Side-chain swaps in a minibinder against a NIPSNAP family protein

The target is a NIPSNAP family containing protein from Methanomicrobiales.

Target sequence: MKKESVDIRWVYQLRIYEVSPEKRDIFHNRFKNHALRIMKRYDFEIIALWESVSVVNFEFIYLLKWPDIATMELQWKLFLADEEWKEIKKKTIDETGEPVIRVTSRLLNDVDYSPDFNP

Starting binder sequence: SKKVEEQLLKNLKELEKIIKDYFTDKQIKYLKENKNDKKKVYDVLKPNPDFHAFYEIFLRYLNDVRKSEGESELSFEEFFEKLYNYLKKNFL

Predicted complex (target, then binder):
Amino acid sequence: MKKESVDIRWVYQLRIYEVSPEKRDIFHNRFKNHALRIMKRYDFEIIALWESVSVVNFEFIYLLKWPDIATMELQWKLFLADEEWKEIKKKTIDETGEPVIRVTSRLLNDVDYSPDFNP
Amino acid sequence: SKKVEEQLLKNLKELEKIIKDYFTDKQIKYLKENKNDKKKVYDVLKPNPDFHAFYEIFLRYLNDVRKSEGESELSFEEFFEKLYNYLKKNFL
């Protein structure tokens, strides 16, 4: 039994991207084919990915799990510094413009009565 | 407080570095050309998902320090005002 886990508080990062309807496929293809695997290269723990049922703008939603904010910062820095990812983003911007219109993000603490995720 | 101001400056310098190192030359040129139009600067920075991740991290760091020093938390918009003024003076 390890009581030091009381000092570890999981941080969840909820990300909500509003995506231009005309760039929906471009966004999904970039995320599916590139962002996911590059994020895994830097140990992003992705809990789930969703698309909202918005009539006006599509929302792409994903949930990340981190042991602490310092780890979140380090791994995001590594992800952003990845040369392959930088080139992929540059290509998207140059060819079609940025598909994401708006980002909403929430940092969330775990609550002790939350059901476990079953990944 | 002094700790709050030190954390603020540290955070703003880190966000500047992210812009310098990771935004394209085209994006940086646009920011510099439009530095006096806060909305245009905001419209480039806010929707970038990778920049936004660091923005939220650094705002949390600042607000943790502010809370520990008995100061109220800054909103997303209040922190942006500080970032914009910093960038305009020091980078743009």

Every structure and every effect described here comes from computational prediction rather than measurement.

Would Tyr61Glu, in the binder's fourth helix, disrupt binding to the target? No, it is predicted to enhance binding. The tyrosine lies against the target's Ile69 and Glu73 and hydrogen bonds to the latter, whereas the glutamate forms a salt bridge with the target's Lys77. The whole binder also shifts: its Glu14 gives up a bridge to that same lysine, while its Asp21 and Tyr22 gain hydrogen bonds to the target. The benefit may therefore come from the new seating as well as the new charge pair. This design becomes the running best.

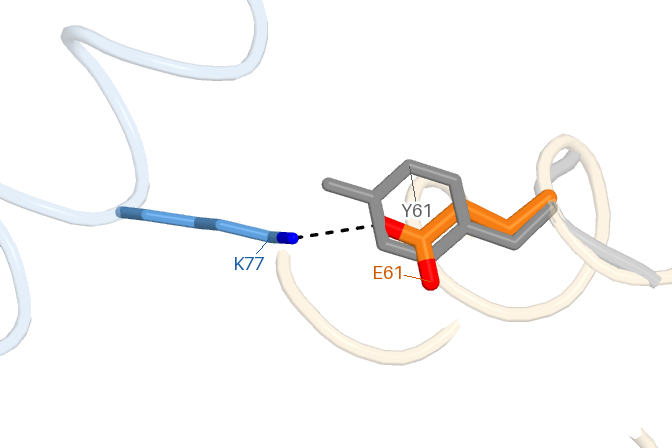
Tyr61Glu beside the target's Lys77, with the old binder laid onto the new pose, the old side chain in gray, the new one in orange and the target's residue in blue. Dashes in these pictures mark polar contacts in a single prediction; the discussion ignores those that don't recur across predictions.

Does binding survive His52Ile intact? No, it weakens in the prediction. His52, also in the binder's fourth helix, rests on Val103 in a strand of the target. With isoleucine the binder cannot be placed reliably, so there are no new contacts to explain the loss. Offering a hydrophobic side chain to a hydrophobic neighbour is apparently not enough, and the histidine stays.

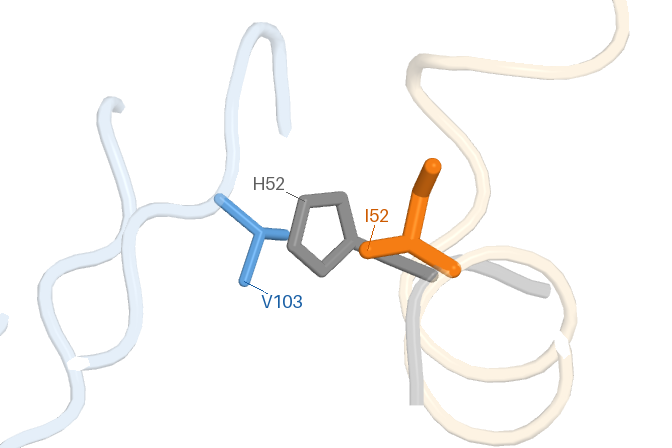
His52Ile beside the target's Val103.

Weaker or stronger: the binder with Ile57Gln? Much weaker, by prediction. From the fourth helix, the binder's Ile57 leans on the target's Glu73 and Lys77, and the glutamine variant has no dependable bound position. Both target residues have hydrocarbon stems beneath their charged tips, which a polar amide probably covers less well than isoleucine does. The swap is dropped.

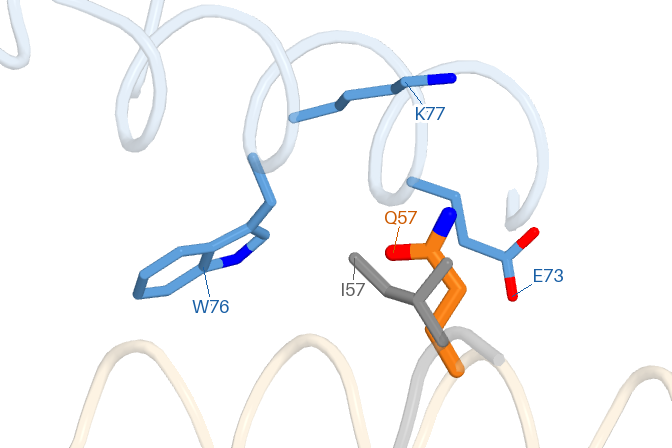
Ile57Gln with the target's Glu73, Trp76 and Lys77.

Would Ile57Phe, at the same position, disrupt binding? Yes, predicted binding suffers, though less than with glutamine. Again the isoleucine's packing gives way to an uncertain arrangement of the two chains. Taken together, the two swaps suggest that this spot asks for shape as well as hydrophobicity, with a compact chain fitting better than a broad ring. The running best keeps Ile57.

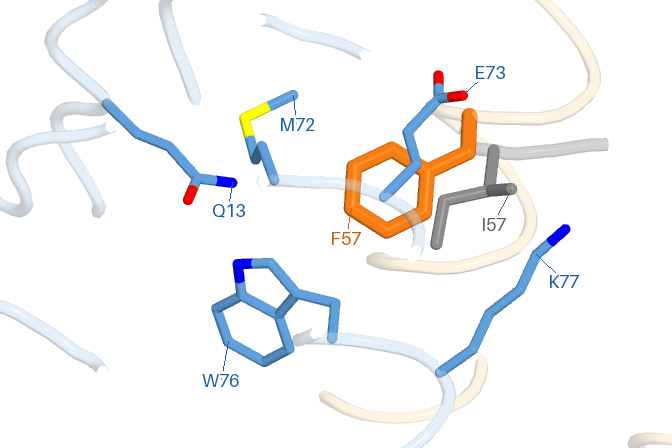
Ile57Phe among the target's Gln13, Met72, Glu73, Trp76 and Lys77.

Does binding come through Thr24Phe unharmed? No, it is computed to weaken. Thr24 sits in a binder loop, touching Ile93 and Asp94 on a target helix. The phenylalanine may be too bulky there, or a poor neighbour for the aspartate, but this is conjecture because the variant's placement is too doubtful to read. Threonine is retained.

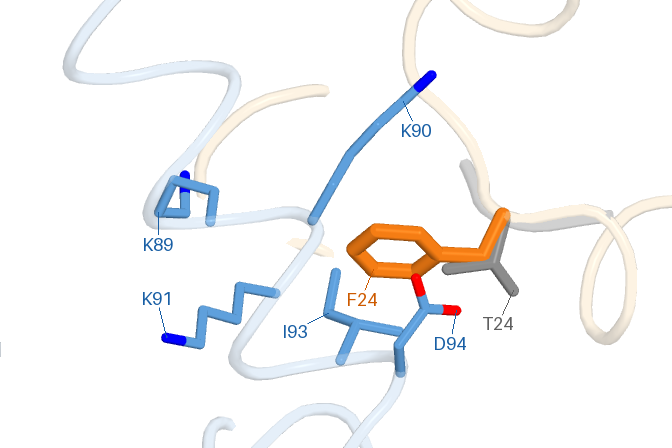
Thr24Phe, with the variant laid onto the earlier design's pose, near the target's Lys89, Lys90, Lys91, Ile93 and Asp94.

Is the binder weaker or stronger with Asp50Ser? Neither, as predicted binding is about the same. Asp50, early in the binder's fourth helix, touches the target's Leu80 and forms a salt bridge with its Lys89. Serine loses the leucine contact but hydrogen bonds to the lysine, so a neutral polar link seems able to stand in for the charged one here. With nothing gained, the running best keeps aspartate.

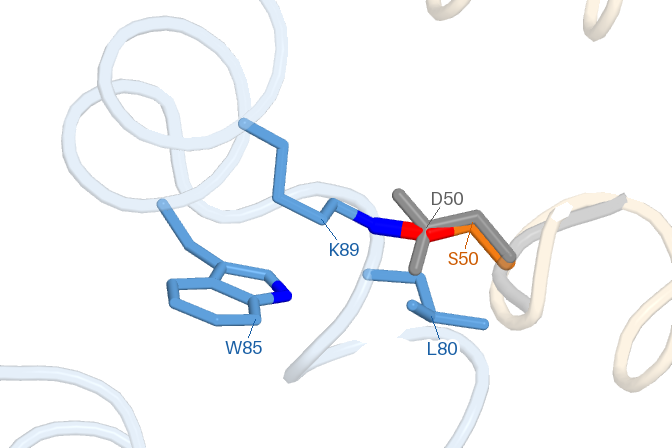
Asp50Ser with the target's Leu80, Trp85 and Lys89.

Would Asn48Asp upset binding? No, it greatly enhances predicted binding. In the loop before the binder's fourth helix, Asn48 only grazes the target's Ile93 and Glu98. Aspartate is nearly the same shape but carries a negative charge, and it forms a salt bridge with the target's Lys89, already the partner of binder Asp50. There are possible costs, since the new aspartate lies near the target's Glu98, and binder Glu61 now lies near the target's Glu73. The added bridge seems to outweigh these like charges, and Asp48 joins Glu61 in the running best.

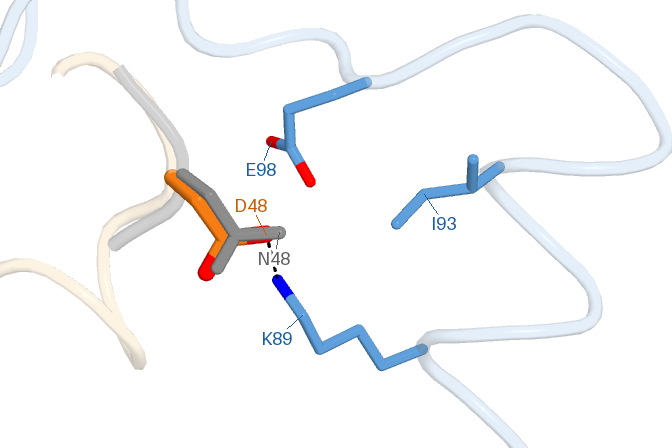
Asn48Asp with the target's Lys89, Ile93 and Glu98.

Does binding now survive Asp50Asn intact? No, it is expected to weaken. Like the aspartate in the running best, asparagine touches the target's Leu80 and Lys89 and hydrogen bonds to its Trp85, but it loses the salt bridge and the packing against the tryptophan. Charge alone is an incomplete explanation, because serine is tolerated, albeit in a binder without Asp48. What aspartate and serine share, and asparagine lacks here, is a direct polar bond to the target's Lys89, and that may be what matters. Asp50 stays.

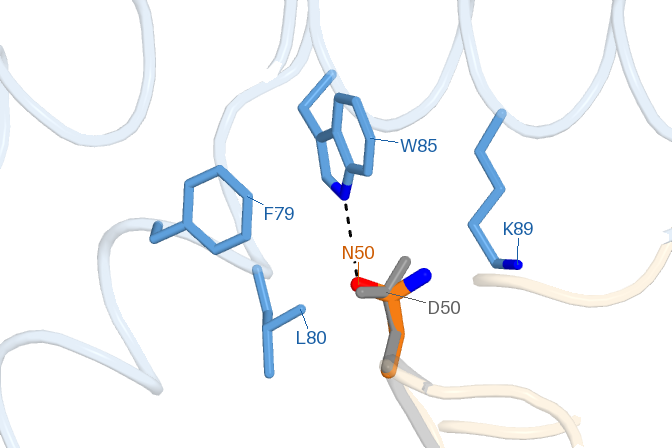
Asp50Asn among the target's Phe79, Leu80, Trp85 and Lys89.

Weaker or stronger: the binder with Ile18Phe? Much stronger, according to the prediction. Ile18, in the binder's first helix, makes no consistent contact with the target, while the longer phenylalanine reaches the target's Leu80. A turn along the helix, binder Tyr22 trades its hydrogen bonds to the target's backbone at Leu80 and Ala81 for one to the target's Trp85. The ring plausibly fills a gap over the hydrophobic leucine, and the rearranged tyrosine may help too. Phe18 is carried forward with Asp48 and Glu61.

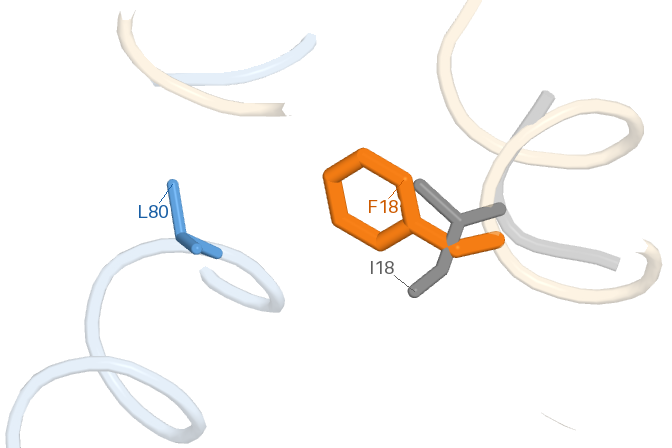
Ile18Phe beside the target's Leu80.

Would Lys46Leu disrupt binding? No, modelled binding looks undisturbed. Lys46, in the binder's third helix, has no lasting partner on the target, and leucine merely brushes the target's Val103. Elsewhere, binder Tyr22 loses its bond to the target's Trp85, while binder Glu61, whose contacts vary between designs, bridges to the target's Lys77. Position 46 seems too peripheral for a leucine to add much, and the running best is unchanged.

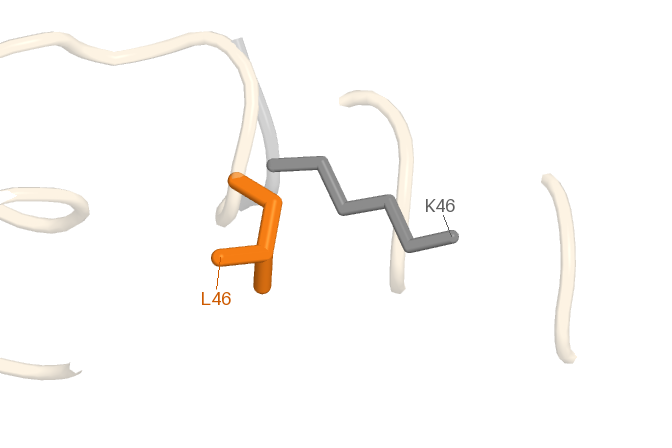
Lys46Leu, with no target residue close enough to be drawn.

Does binding hold up under Pro47Leu? No, the prediction is for weaker binding. Proline and leucine both lie against the target's Ile101 from this binder loop, so the contacts do not explain the difference. One possibility is that proline's ring restrains the backbone and helps to position the binder's neighbouring Asp48. The proline is kept.

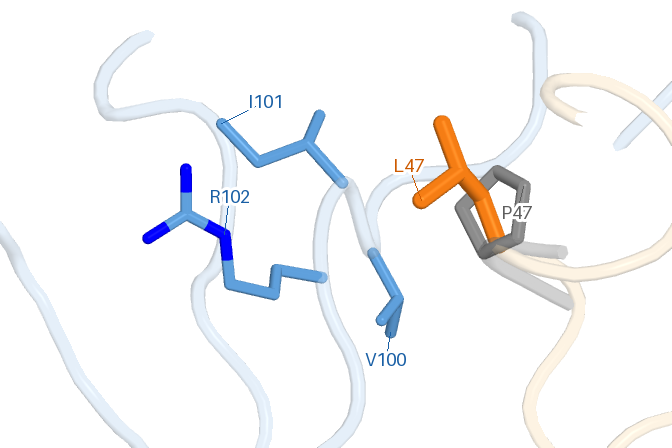
Pro47Leu with the target's Val100, Ile101 and Arg102.

Does His52Asn make the binder weaker or stronger? Neither, as far as the prediction can tell. Asparagine preserves the histidine's contact with the target's Val103 and adds a hydrogen bond to its Arg15, while binder Pro49 loses touch with the target's Glu98. An extra hydrogen bond need not be a net gain, perhaps because both partners must give up bonds to water to form it. His52 remains in the running best.

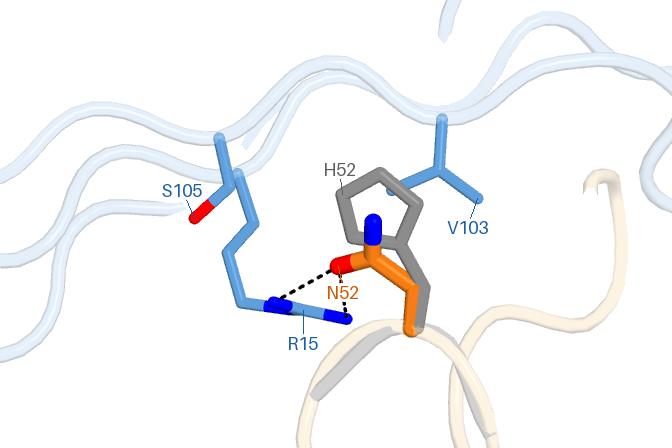
His52Asn with the target's Arg15, Val103 and Ser105.

Would Pro49Lys disrupt binding to the target? Yes, predicted binding is severely disrupted. Pro49 opens the binder's fourth helix, nestling against the target's Tyr17, Glu98 and Val100 while its backbone hydrogen bonds to the target's Arg15. Lysine keeps most of this, but loses the Glu98 contact and brings a positive charge close to the target's Arg30. Repulsion is a likely contributor, as is the loss of a rigid residue well suited to the start of a helix, and this swap cannot separate the two. It is set aside.

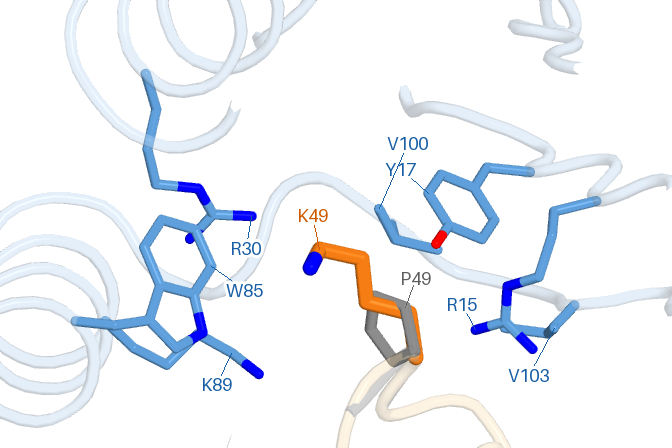
Pro49Lys among target residues including Arg15, Tyr17, Arg30 and Val100.

Does binding survive His52Val intact? Yes, it is computed to be about the same. Valine rests on the target's Val103, as histidine and asparagine do. Since valine is hydrophobic and branched like isoleucine, those properties alone cannot account for the His52Ile result. Isoleucine's extra carbon may fit badly, or the running best, now carrying Phe18 and Asp48, may simply be more forgiving. The swap is not carried forward.

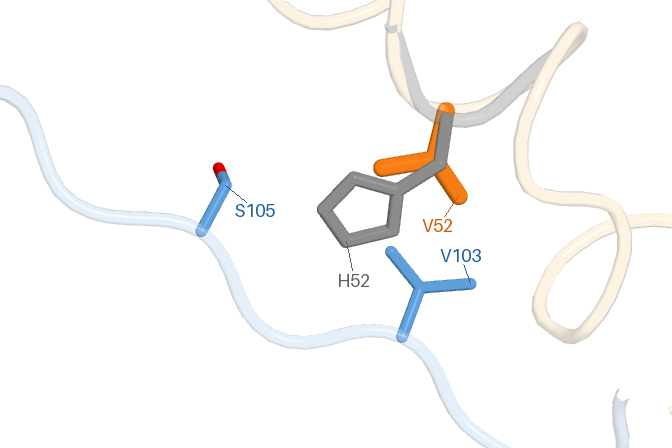
His52Val with the target's Val103 and Ser105.

Weaker or stronger: the binder with Asp21Gly? Neither, with little change in predicted binding. Asp21, in the binder's first helix, forms a salt bridge with the target's Lys86 and uses its backbone to hydrogen bond to the target's Lys90. Glycine loses the bridge but keeps the backbone bond, and binder Tyr22 again lets go of the target's Trp85. This bridge appears to be worth much less than the one made by binder Asp48. The running best stays as it is.

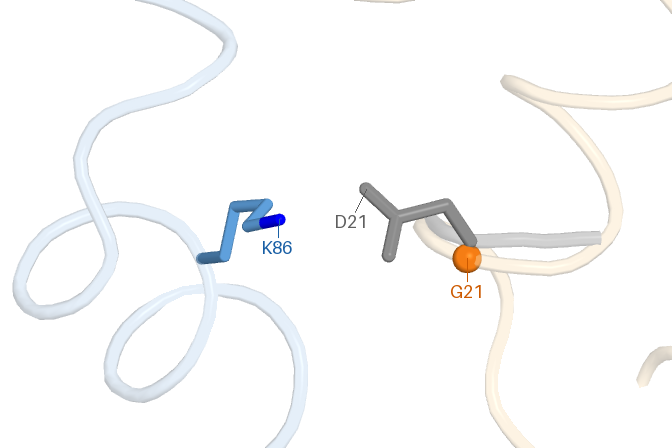
Asp21Gly beside the target's Lys86.

Would Ala53Trp interfere with binding? Yes, and the predicted loss is large. Ala53, in the binder's fourth helix, sits directly against the target's Trp76. The new tryptophan touches both that residue and the target's Glu73, but binder Ile57 loses its contact with the target's Lys77. Where a methyl group already reaches the target, a large double ring probably props the helices apart. Alanine is retained.

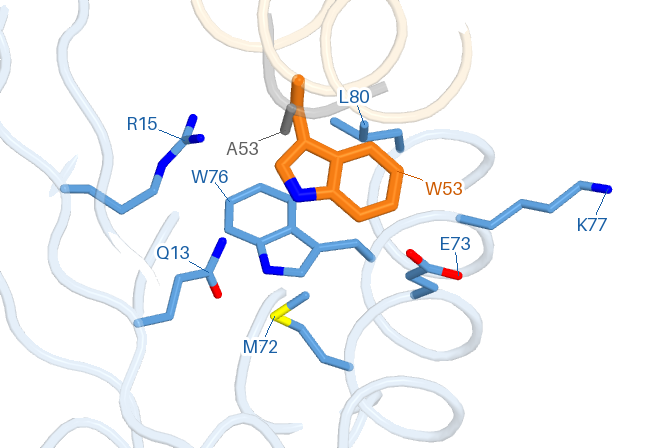
Ala53Trp among target residues including Glu73, Trp76, Lys77 and Leu80.

The best design overall combines Ile18Phe, Asn48Asp and Tyr61Glu. It is predicted to bind far better than the starting binder, and its interface is modelled with confidence.

Final binder sequence: SKKVEEQLLKNLKELEKFIKDYFTDKQIKYLKENKNDKKKVYDVLKPDPDFHAFYEIFLRELNDVRKSEGESELSFEEFFEKLYNYLKKNFL

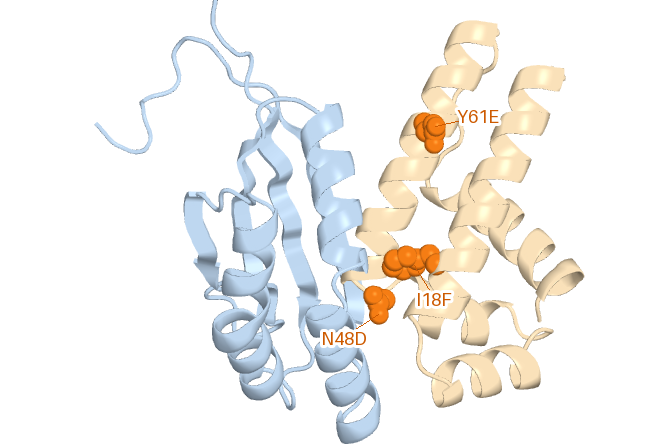
The whole final complex, with the target in pale blue, the binder in pale orange and the side chains of Ile18Phe, Asn48Asp and Tyr61Glu as orange spheres.

What, then, does this target want from a binder? The predictions favor an interface carried by the binder's fourth helix and the loop before it, with support from the first helix. They favor acidic side chains facing particular target lysines: Asp48 and Asp50 toward Lys89, and Glu61 toward Lys77. Serine can serve at binder position 50, at least without Asp48, and the bridge to the target's Lys86 appears dispensable. For packing, they favor an aromatic ring at binder position 18 to reach the target's Leu80, a small alanine at 53 against its Trp76, and isoleucine at 57 across its Glu73 and Lys77. Prolines are preferred at binder positions 47 and 49, while 52 accepts histidine, asparagine or valine.

On the binder, the predictions argue against large rings at 24, 53 and 57, glutamine at 57, asparagine at 50, and a lysine at 49 near the target's Arg30. Isoleucine at 52 also fares poorly in the one setting where it is tried.